The target was a HEPN AbiU2-like domain-containing protein from Gammaproteobacteria.

Target sequence: MNNTPIKDFQAHVSKERTHLSQVRRAFTTGLEIETIDPGLVNFYVVCCDYLEYALSRLIAQDYILHDLLVPHIEPKNQEYLDKLTRLQKGLNAMESAIEKLSAAKNNLIRSGLYETEEFKEEARSFLDVFLNMLASNRHSTIDLEQKVFTPKDWEKLAGVTEESIQMEEKLFLNTKLSAPKGCDPDSFPPLGHHQQPS

Starting nanobody (VHH) sequence: QVQLQESGGGLVQAGGSLRLSCAASGRIFIILLLGWFRQAPGTEREFVAAILRSISPTYYADSVKGRFTISIDKAKNTVYLQMNSLKPEDTAVYYCAADRVFDVTGPYDYWGQGTQVTVSS

Structure prediction before any mutation:
């Protein structure tokens, strides 16, 4: 199943980020499908399960990052205070969007085909919030992290455990197994590679 | 940044049932894992049950499987422990715990104050 050793936690985080991008793209593509059947409804549900889990991990990592950085920041550093404020606003918006997506998923599970259009509307709104959060995180604290973090700090930030690997792989696999034609998450390029025009 | 408040403890006869509640407040989105631990006098604290907050898979200690059920009400940010078929051996202080890392039996960062459960014969 998982051939990457647990000790290579940075490789696990990189894989999680790649899978998150692939599922988002697959979900976006699936929301454009007009003909709705129970298989497509199931695909929507398993994509939501993946996204809720993966984004909850990403949010927790951002708070761990904050806790690890704070002791190394001068108290009057207004630039960092402004970055934290913008990050917090984006995280609050993402948290709200996840709650709404979760509620829409639960309604879809109860009602099936009858509430598919309401679900799609909420899912598109969620994706807009997610993409805006990614764009607004362009400013990085990576230089300070690289200067002050120990190997234990990087491991804590990653938050990788046997449980997290197994859950992420299970949820990702569910999206692949449920994907309609054209929506296989594996068909989208991995993160970290420069894309060449086809 | 996270506060946990247990309730629902008390005295109950063997074979009876009890439901513990744990209300989480503060920055709850940092929490991946919510759990219950217990400690009887003269013993080390032991794992009882845990639940992932986001999508609700559950985990149990072998000693409570089939008798205890952990659940979550995400709208109220409250986790529950339904304890059935209680035994005198279940007598302990029960602690709610929460963590930012998905490590079911590992150390947890946030703890409640505990609630006493006493099972008499």
């Amino acid at each position: 199943m998982n051939n990457t050793p647990i000790k290579d936690f940075q490789a696990h985080v990189s894989k999680e980020r790649t899978h998150l991008s692939q599922v988002r793209r697959a979900f976006t593509t699936g929301l454009e499908i007009e003909t709705i059947d129970p298989g497509l409804v199931n695909f929507y549900v398993v994509c939501c399960d993946y996204l809720e889990y993966a984004l909850s991990r990403l949010i927790a990592q951002d708070y761990i990052l904050h806790d690890l950085l704070v002791p190394h920041i001068e108290p009057k550093n207004q630039e960092y205070l402004d970055k934290l404020t913008r990050l917090q606003k984006g995280l609050n918006a993402m948290e709200s969007a996840i709650e709404k997506l979760s509620a829409a998923k639960n309604n879809l599970i109860r009602s099936g085909l009858y509430e598919t259009e309401e679900f799609k509307e909420e899912a598109r709104s969620f994706l807009d919030v997610f993409l805006n959060m990614l764009a607004s995180n362009r400013h990085s604290t990576i230089d300070l992290e690289q200067k002050v973090f120990t190997p234990k700090d990087w491991e804590k930030l990653a938050g990788v455990t046997e449980e997290s690997i197994q859950m992420e792989e299970k949820l990702f696999l569910n999206t692949k197994l449920s994907a309609p034609k054209g929506c296989d998450p594996d068909s989208f390029p991995p993160l970290g590679h420069h894309q060449q025009p086809s | 940044q996270v506060q946990l408040q247990e309730s629902g403890g008390g005295l109950v006869q063997a074979g009876g049932s009890l439901r513990l509640s744990c209300a989480a407040s503060g920055r709850i989105f940092i929490i991946l894992l919510l759990g219950w631990f217990r400690q009887a006098p003269g013993t080390e604290r032991e794992f009882v049950a845990a639940i992932l907050r986001s999508i609700s898979p559950t985990y149990y200690a072998d000693s409570v499987k089939g008798r205890f059920t952990i659940s979550i009400d995400k709208a109220k940010n409250t986790v529950y422990l339904q304890m059935n078929s209680l035994k005198p051996e279940d007598t302990a202080v029960y602690y709610c715990a929460a963590d930012r890392v998905f490590d079911v039996t590992g150390p947890y960062d946030y703890w409640g104050q505990g609630t006493q459960v006493t099972v008499s014969s």

All structures and effects described here were computed, and none was measured in an experiment.

Round 1 made the binder changes F29L/L32P/R100K. In CDR1, F29 lay against the target's E95 and E99, and L32 against its S56, R57 and A60. In CDR3, R100 rested on target I64 and formed a salt bridge with target D67, close to the like-charged target K156. Predicted binding was reduced, and the starting design remained the parent. The variant could not be placed reliably on the target, so its contacts were unknown. Proline may have distorted CDR1, but the three effects could not be separated.

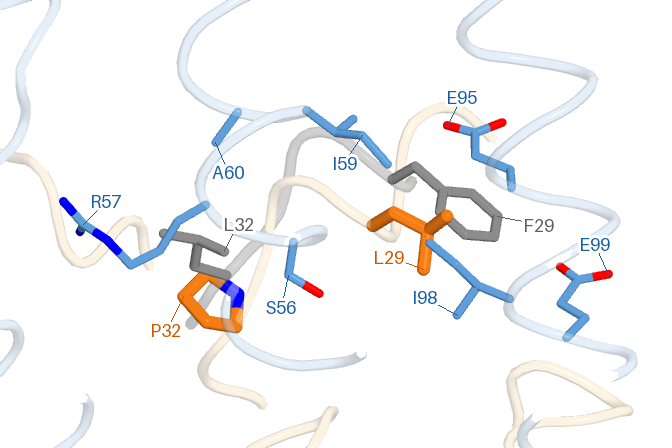
F29L and L32P near target S56, R57, A60, E95 and E99, with old side chains in gray, new ones in orange and target residues in blue. Each close-up shows one of several predicted models, with close polar atoms joined by dashes; only those that persist from model to model count as bonds in the text.

Round 2 tested F29A alone, removing the ring that lay against target E95 and E99. This reduced predicted binding. No dependable pose emerged, which suggests that the ring helped seat CDR1, probably by covering the nonpolar stems of the two glutamates in a way a methyl group could not.

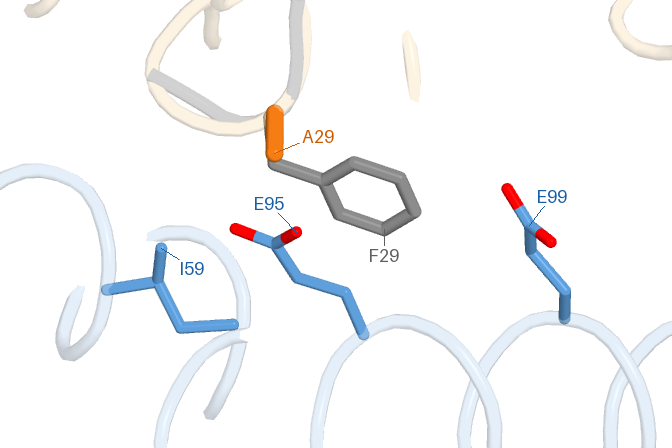
F29A, laid onto the parent's pose, with target I59, E95 and E99.

Round 3 combined L52W/S54V/R100Y. In CDR2, L52 contacted target Y53 and M167, while S54 only grazed target E52, Y53 and S56. R100 supplied the salt bridge to target D67. The combination lowered predicted binding and left the binding geometry uncertain. Tryptophan may have been too large for the leucine's space, and tyrosine could not form a salt bridge, though neither change was tested alone.

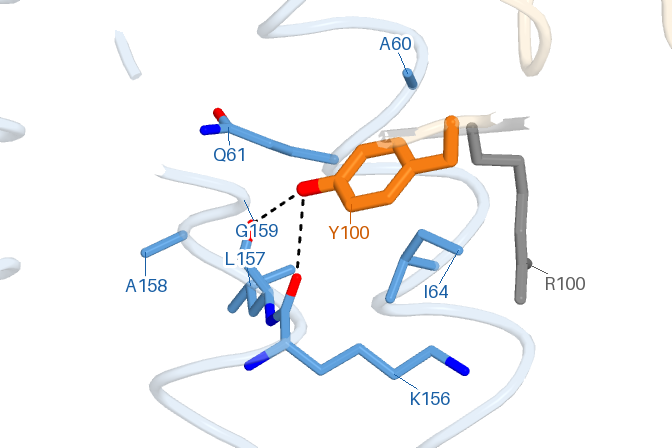
R100Y with target A60, Q61, I64 and K156 through G159.

In round 4, F29I/S54H/F102L altered all three loops. F29 had met target E95 and E99, and S54 had sat at the edge of target E52, Y53 and S56. F102 in CDR3 had nestled among target Y53, E163, S164 and M167, with a backbone hydrogen bond to target T161. Predicted binding was reduced, with no trustworthy model of the complex. Loss of the F29 ring would fit round 2, but the other changes might also have contributed.

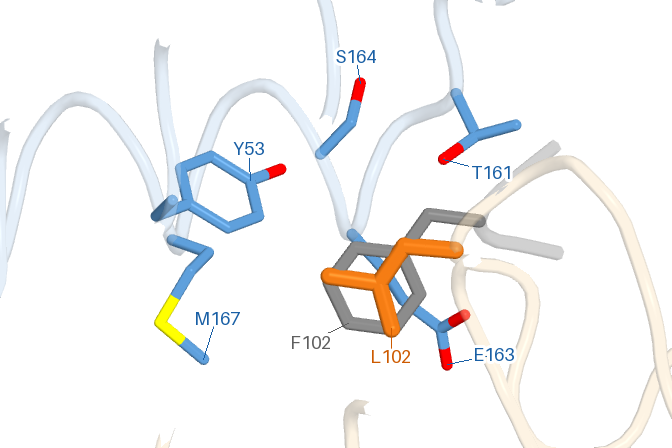
F102L among target Y53, T161, E163, S164 and M167.

Round 5 introduced L32Y/I55R/R100M. L32 had touched target S56, R57 and A60, I55 in CDR2 had touched target D49, E52 and L171, and R100 had engaged target I64 and D67. The variant showed reduced predicted binding and no settled position. Although arginine at 55 might seem suited to the nearby acids, any benefit could have been outweighed by lost nonpolar contact, crowding at 32 or removal of the charge at 100.

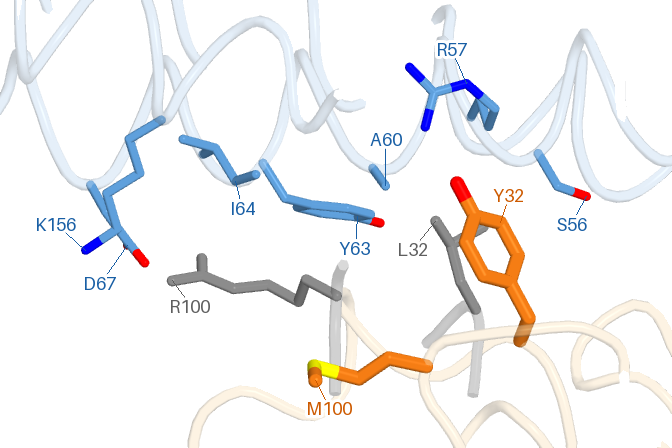
L32Y and R100M with target S56, R57, A60, I64, D67 and K156.

Round 6 made the single CDR3 change V101M, where valine only brushed target G159 and T161. Predicted binding was essentially unchanged, so the parent was kept. Methionine made fuller contact with both of these loop residues, but the gain may have been offset by the cost of ordering a flexible side chain.

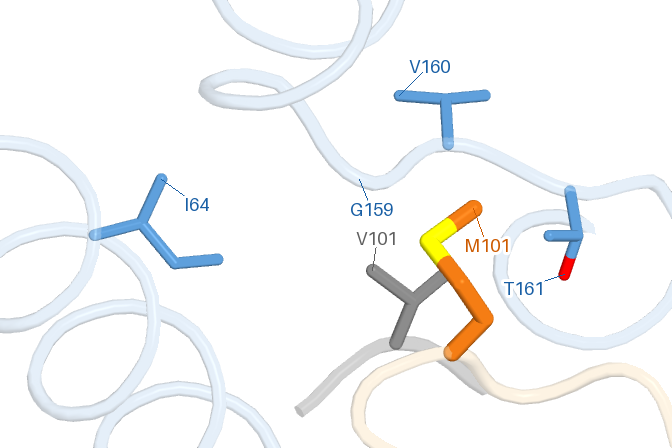
V101M beside target I64, G159, V160 and T161.

Round 7 tried I55H/Y59L/F102W. I55 lay against target D49, E52 and L171, Y59 in CDR2 had marginal contact with target M167, and F102 sat among target Y53, E163, S164 and M167. Together the changes reduced predicted binding. The modelled complex was too uncertain to give contacts. Tryptophan may have overfilled the site at 102, or histidine may have been a poor substitute for the nonpolar I55.

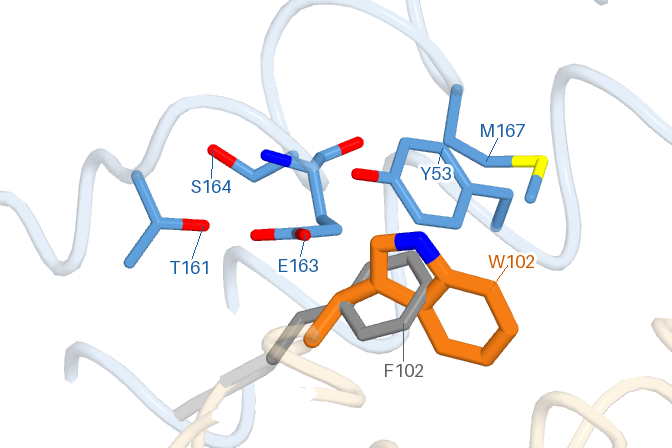
F102W among target Y53, T161, E163, S164 and M167.

Round 8 brought in R27M/I30E/D103P. R27 and I30 in CDR1 both leaned on target Y63, and D103 in CDR3 sat near the like-charged target E163. Predicted binding fell below that of the parent, and no clear pose was found. Making CDR1 more negative could have been unfavorable near an acidic target surface, and proline could have strained CDR3.

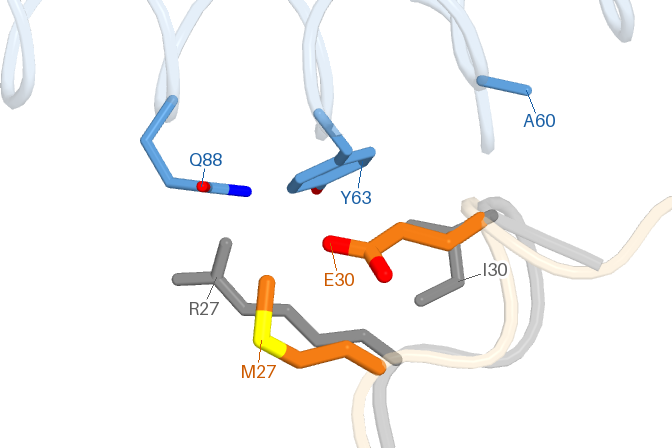
R27M and I30E, laid onto the parent's pose, with target A60, Y63 and Q88.

Round 9 tested D103G by itself, taking away the carboxylate near target E163. The result was reduced predicted binding, without a reliable placement. Relief of charge repulsion should have helped, so the aspartate may have supported the shape of CDR3, or glycine may have made the loop too mobile.

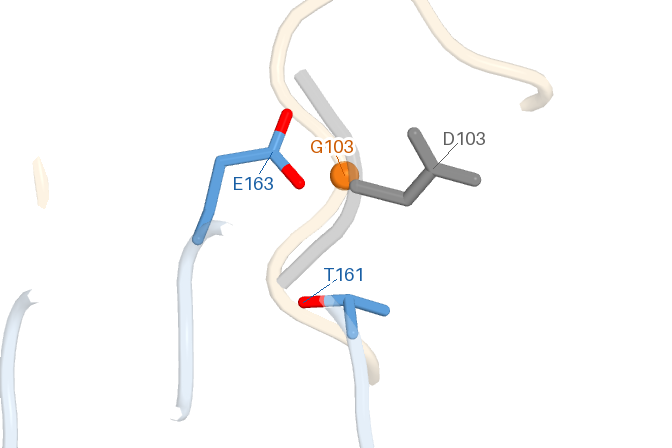
D103G beside target T161 and E163.

Round 10 changed CDR3 with D99N/F102L/V104T. D99 had no consistent target contact, F102 occupied the site formed by target Y53, E163, S164 and M167, and V104 made a backbone hydrogen bond to target E163. Predicted binding was greatly improved, and this variant became the parent. L102 kept the phenylalanine's contacts, including the backbone hydrogen bond to target T161. T104 kept its backbone bond and added another hydrogen bond to target E163, while N99 still had no steady partner on the target.

Threonine resembles valine in shape but offers a hydroxyl to a carboxylate, making it a plausible source of the gain. Neutralizing D99 or fitting a smaller residue at 102 could also have mattered. Since F102L was also present in round 4, the two outcomes apparently turned on the changes that accompanied it.

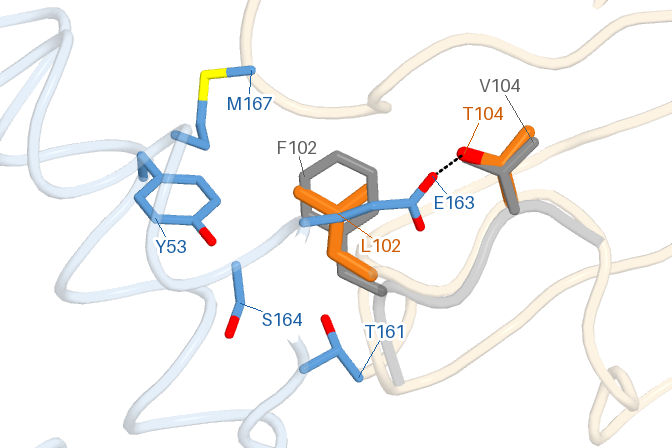
F102L and V104T with target Y53, T161, E163, S164 and M167.

Round 11 applied I30S to the new parent, at a CDR1 position that contacted target Y63. The change improved predicted binding and was carried forward. S30 still touched target Y63, so the contacts alone did not explain the gain. A small polar residue may have sat more comfortably beside the tyrosine if the position was partly exposed to water.

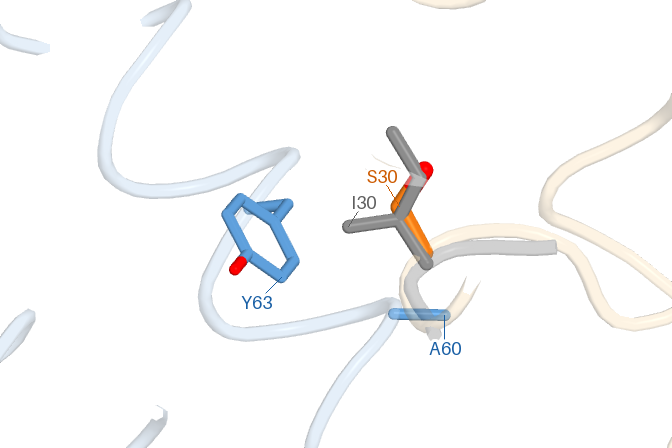
I30S next to target A60 and Y63.

Round 12 made the change R53N in CDR2, where arginine had only a glancing contact with target S56. Predicted binding was sharply reduced, and the binder no longer had a well-defined position. So slight a contact did not account for the loss. Arginine may have supported the binder's loops, or its charge may have complemented the acidic surface from a distance.

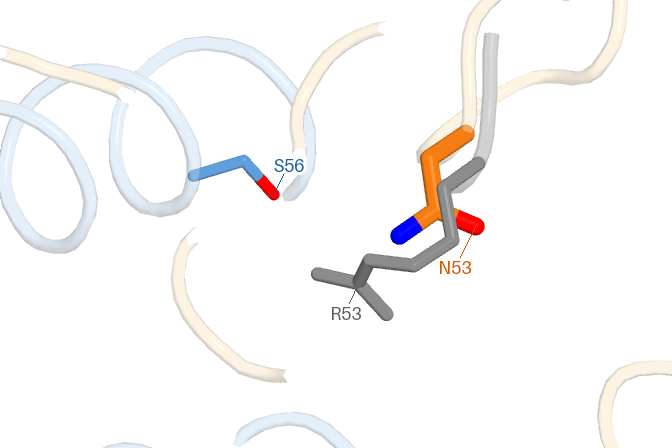
R53N, laid onto the parent's pose, with target S56.

Round 13 tested R100N, replacing the residue that lay along target I64 and paired with target D67 near K156. This greatly reduced predicted binding. The binder adopted a different pose, in which N100 made no lasting target contact. The arginine's reach and salt bridge probably helped fix the orientation despite the nearby lysine. Lysine, tyrosine and methionine at this position had also appeared in variants with reduced predicted binding, although always alongside other changes.

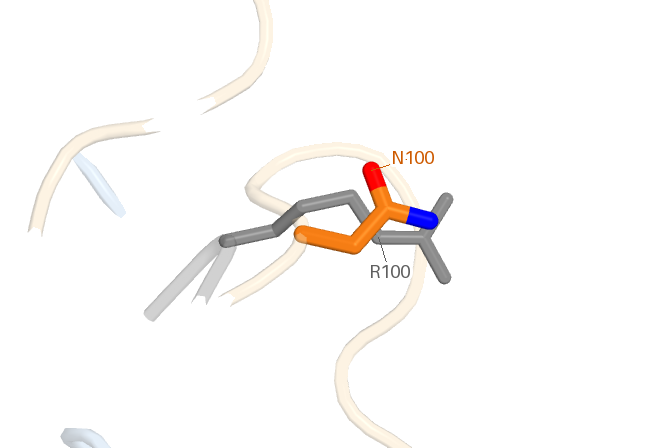
R100N, with the parent laid onto the variant's pose.

Round 14 combined V101D/D103T/D109S in CDR3. In this parent, V101 rested against target G159, D103 made a backbone hydrogen bond to target E163 despite their like charges, and D109 had no regular target contact. A large reduction in predicted binding followed, with no credible pose to inspect. Aspartate at 101 may have buried a charge against the target's loop, while replacing D103 or D109 may have disturbed the conformation of CDR3.

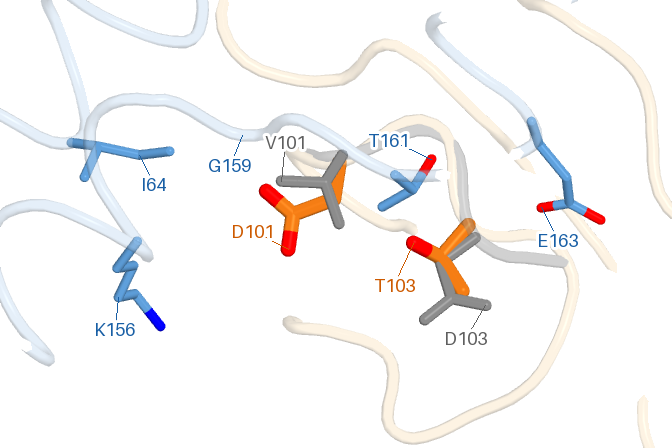
V101D and D103T, laid onto the parent's pose, with target I64, K156, G159, T161 and E163.

Round 15 made the change S56G in the binder's CDR2, at a serine with no persistent target contact. Predicted binding was improved, and the change was kept. G56 did not engage the target either, but binder F29 gained a contact with target I59. The effect was probably indirect, with glycine allowing a backbone shape in CDR2 that let the neighboring CDR1 settle more closely.

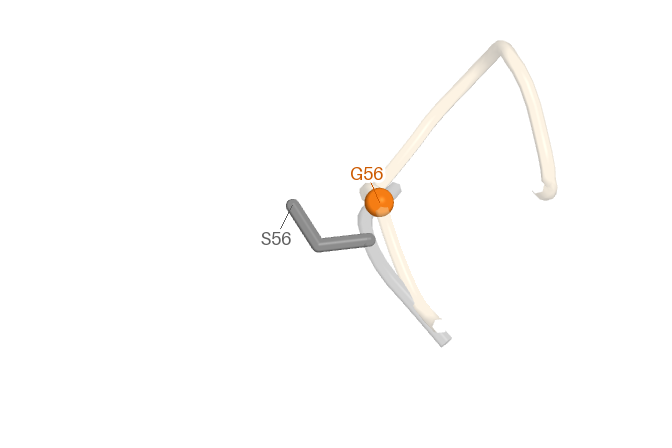
S56G in the binder.

The best design carried I30S/S56G/D99N/F102L/V104T, from rounds 10, 11 and 15. Its predicted binding was greatly improved over the start, and its interface was modelled with confidence.

Final sequence: QVQLQESGGGLVQAGGSLRLSCAASGRIFSILLLGWFRQAPGTEREFVAAILRSIGPTYYADSVKGRFTISIDKAKNTVYLQMNSLKPEDTAVYYCAANRVLDTTGPYDYWGQGTQVTVSS

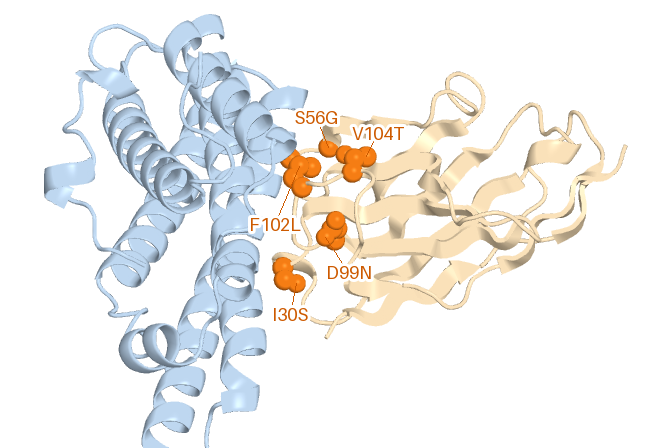
The whole final complex, with the target in pale blue, the binder in pale orange and side chains that differ from the start as orange spheres.

On this largely helical, acid-rich site, the predictions favored nonpolar contact supported by well-placed charges and hydrogen bonds. The clearest single-change evidence was for the binder's aromatic F29, which finally lay against target I59, E95, I98 and E99, for R100 reaching across target I64 to D67, and for R53 despite its minimal contact. In CDR3, the favored combination had a neutral N99, leucine at 102 against target Y53 and M167, and threonine at 104 bonding to target E163. Small residues were preferred at two other binder positions, serine at 30 beside target Y63 and glycine at 56.

The rest of the modelled interface placed binder R27 on target Y63, L32 on target S56 and R57, L52 and P57 on target M167, and I55 on target D49, E52 and L171. The binder's framework K74 formed a salt bridge with target E52 and a hydrogen bond with target S102. None of these was changed alone, so the case for keeping them was less direct.

The predictions disfavored shrinking binder F29 to alanine, exchanging R53 or R100 for asparagine, and putting glycine at 103, even though D103 sat near a like charge. With less certainty, because the changes came in groups, they also disfavored proline at 32 or 103, larger aromatics at 32, 52 or 102, and new acidic side chains at 30 or 101.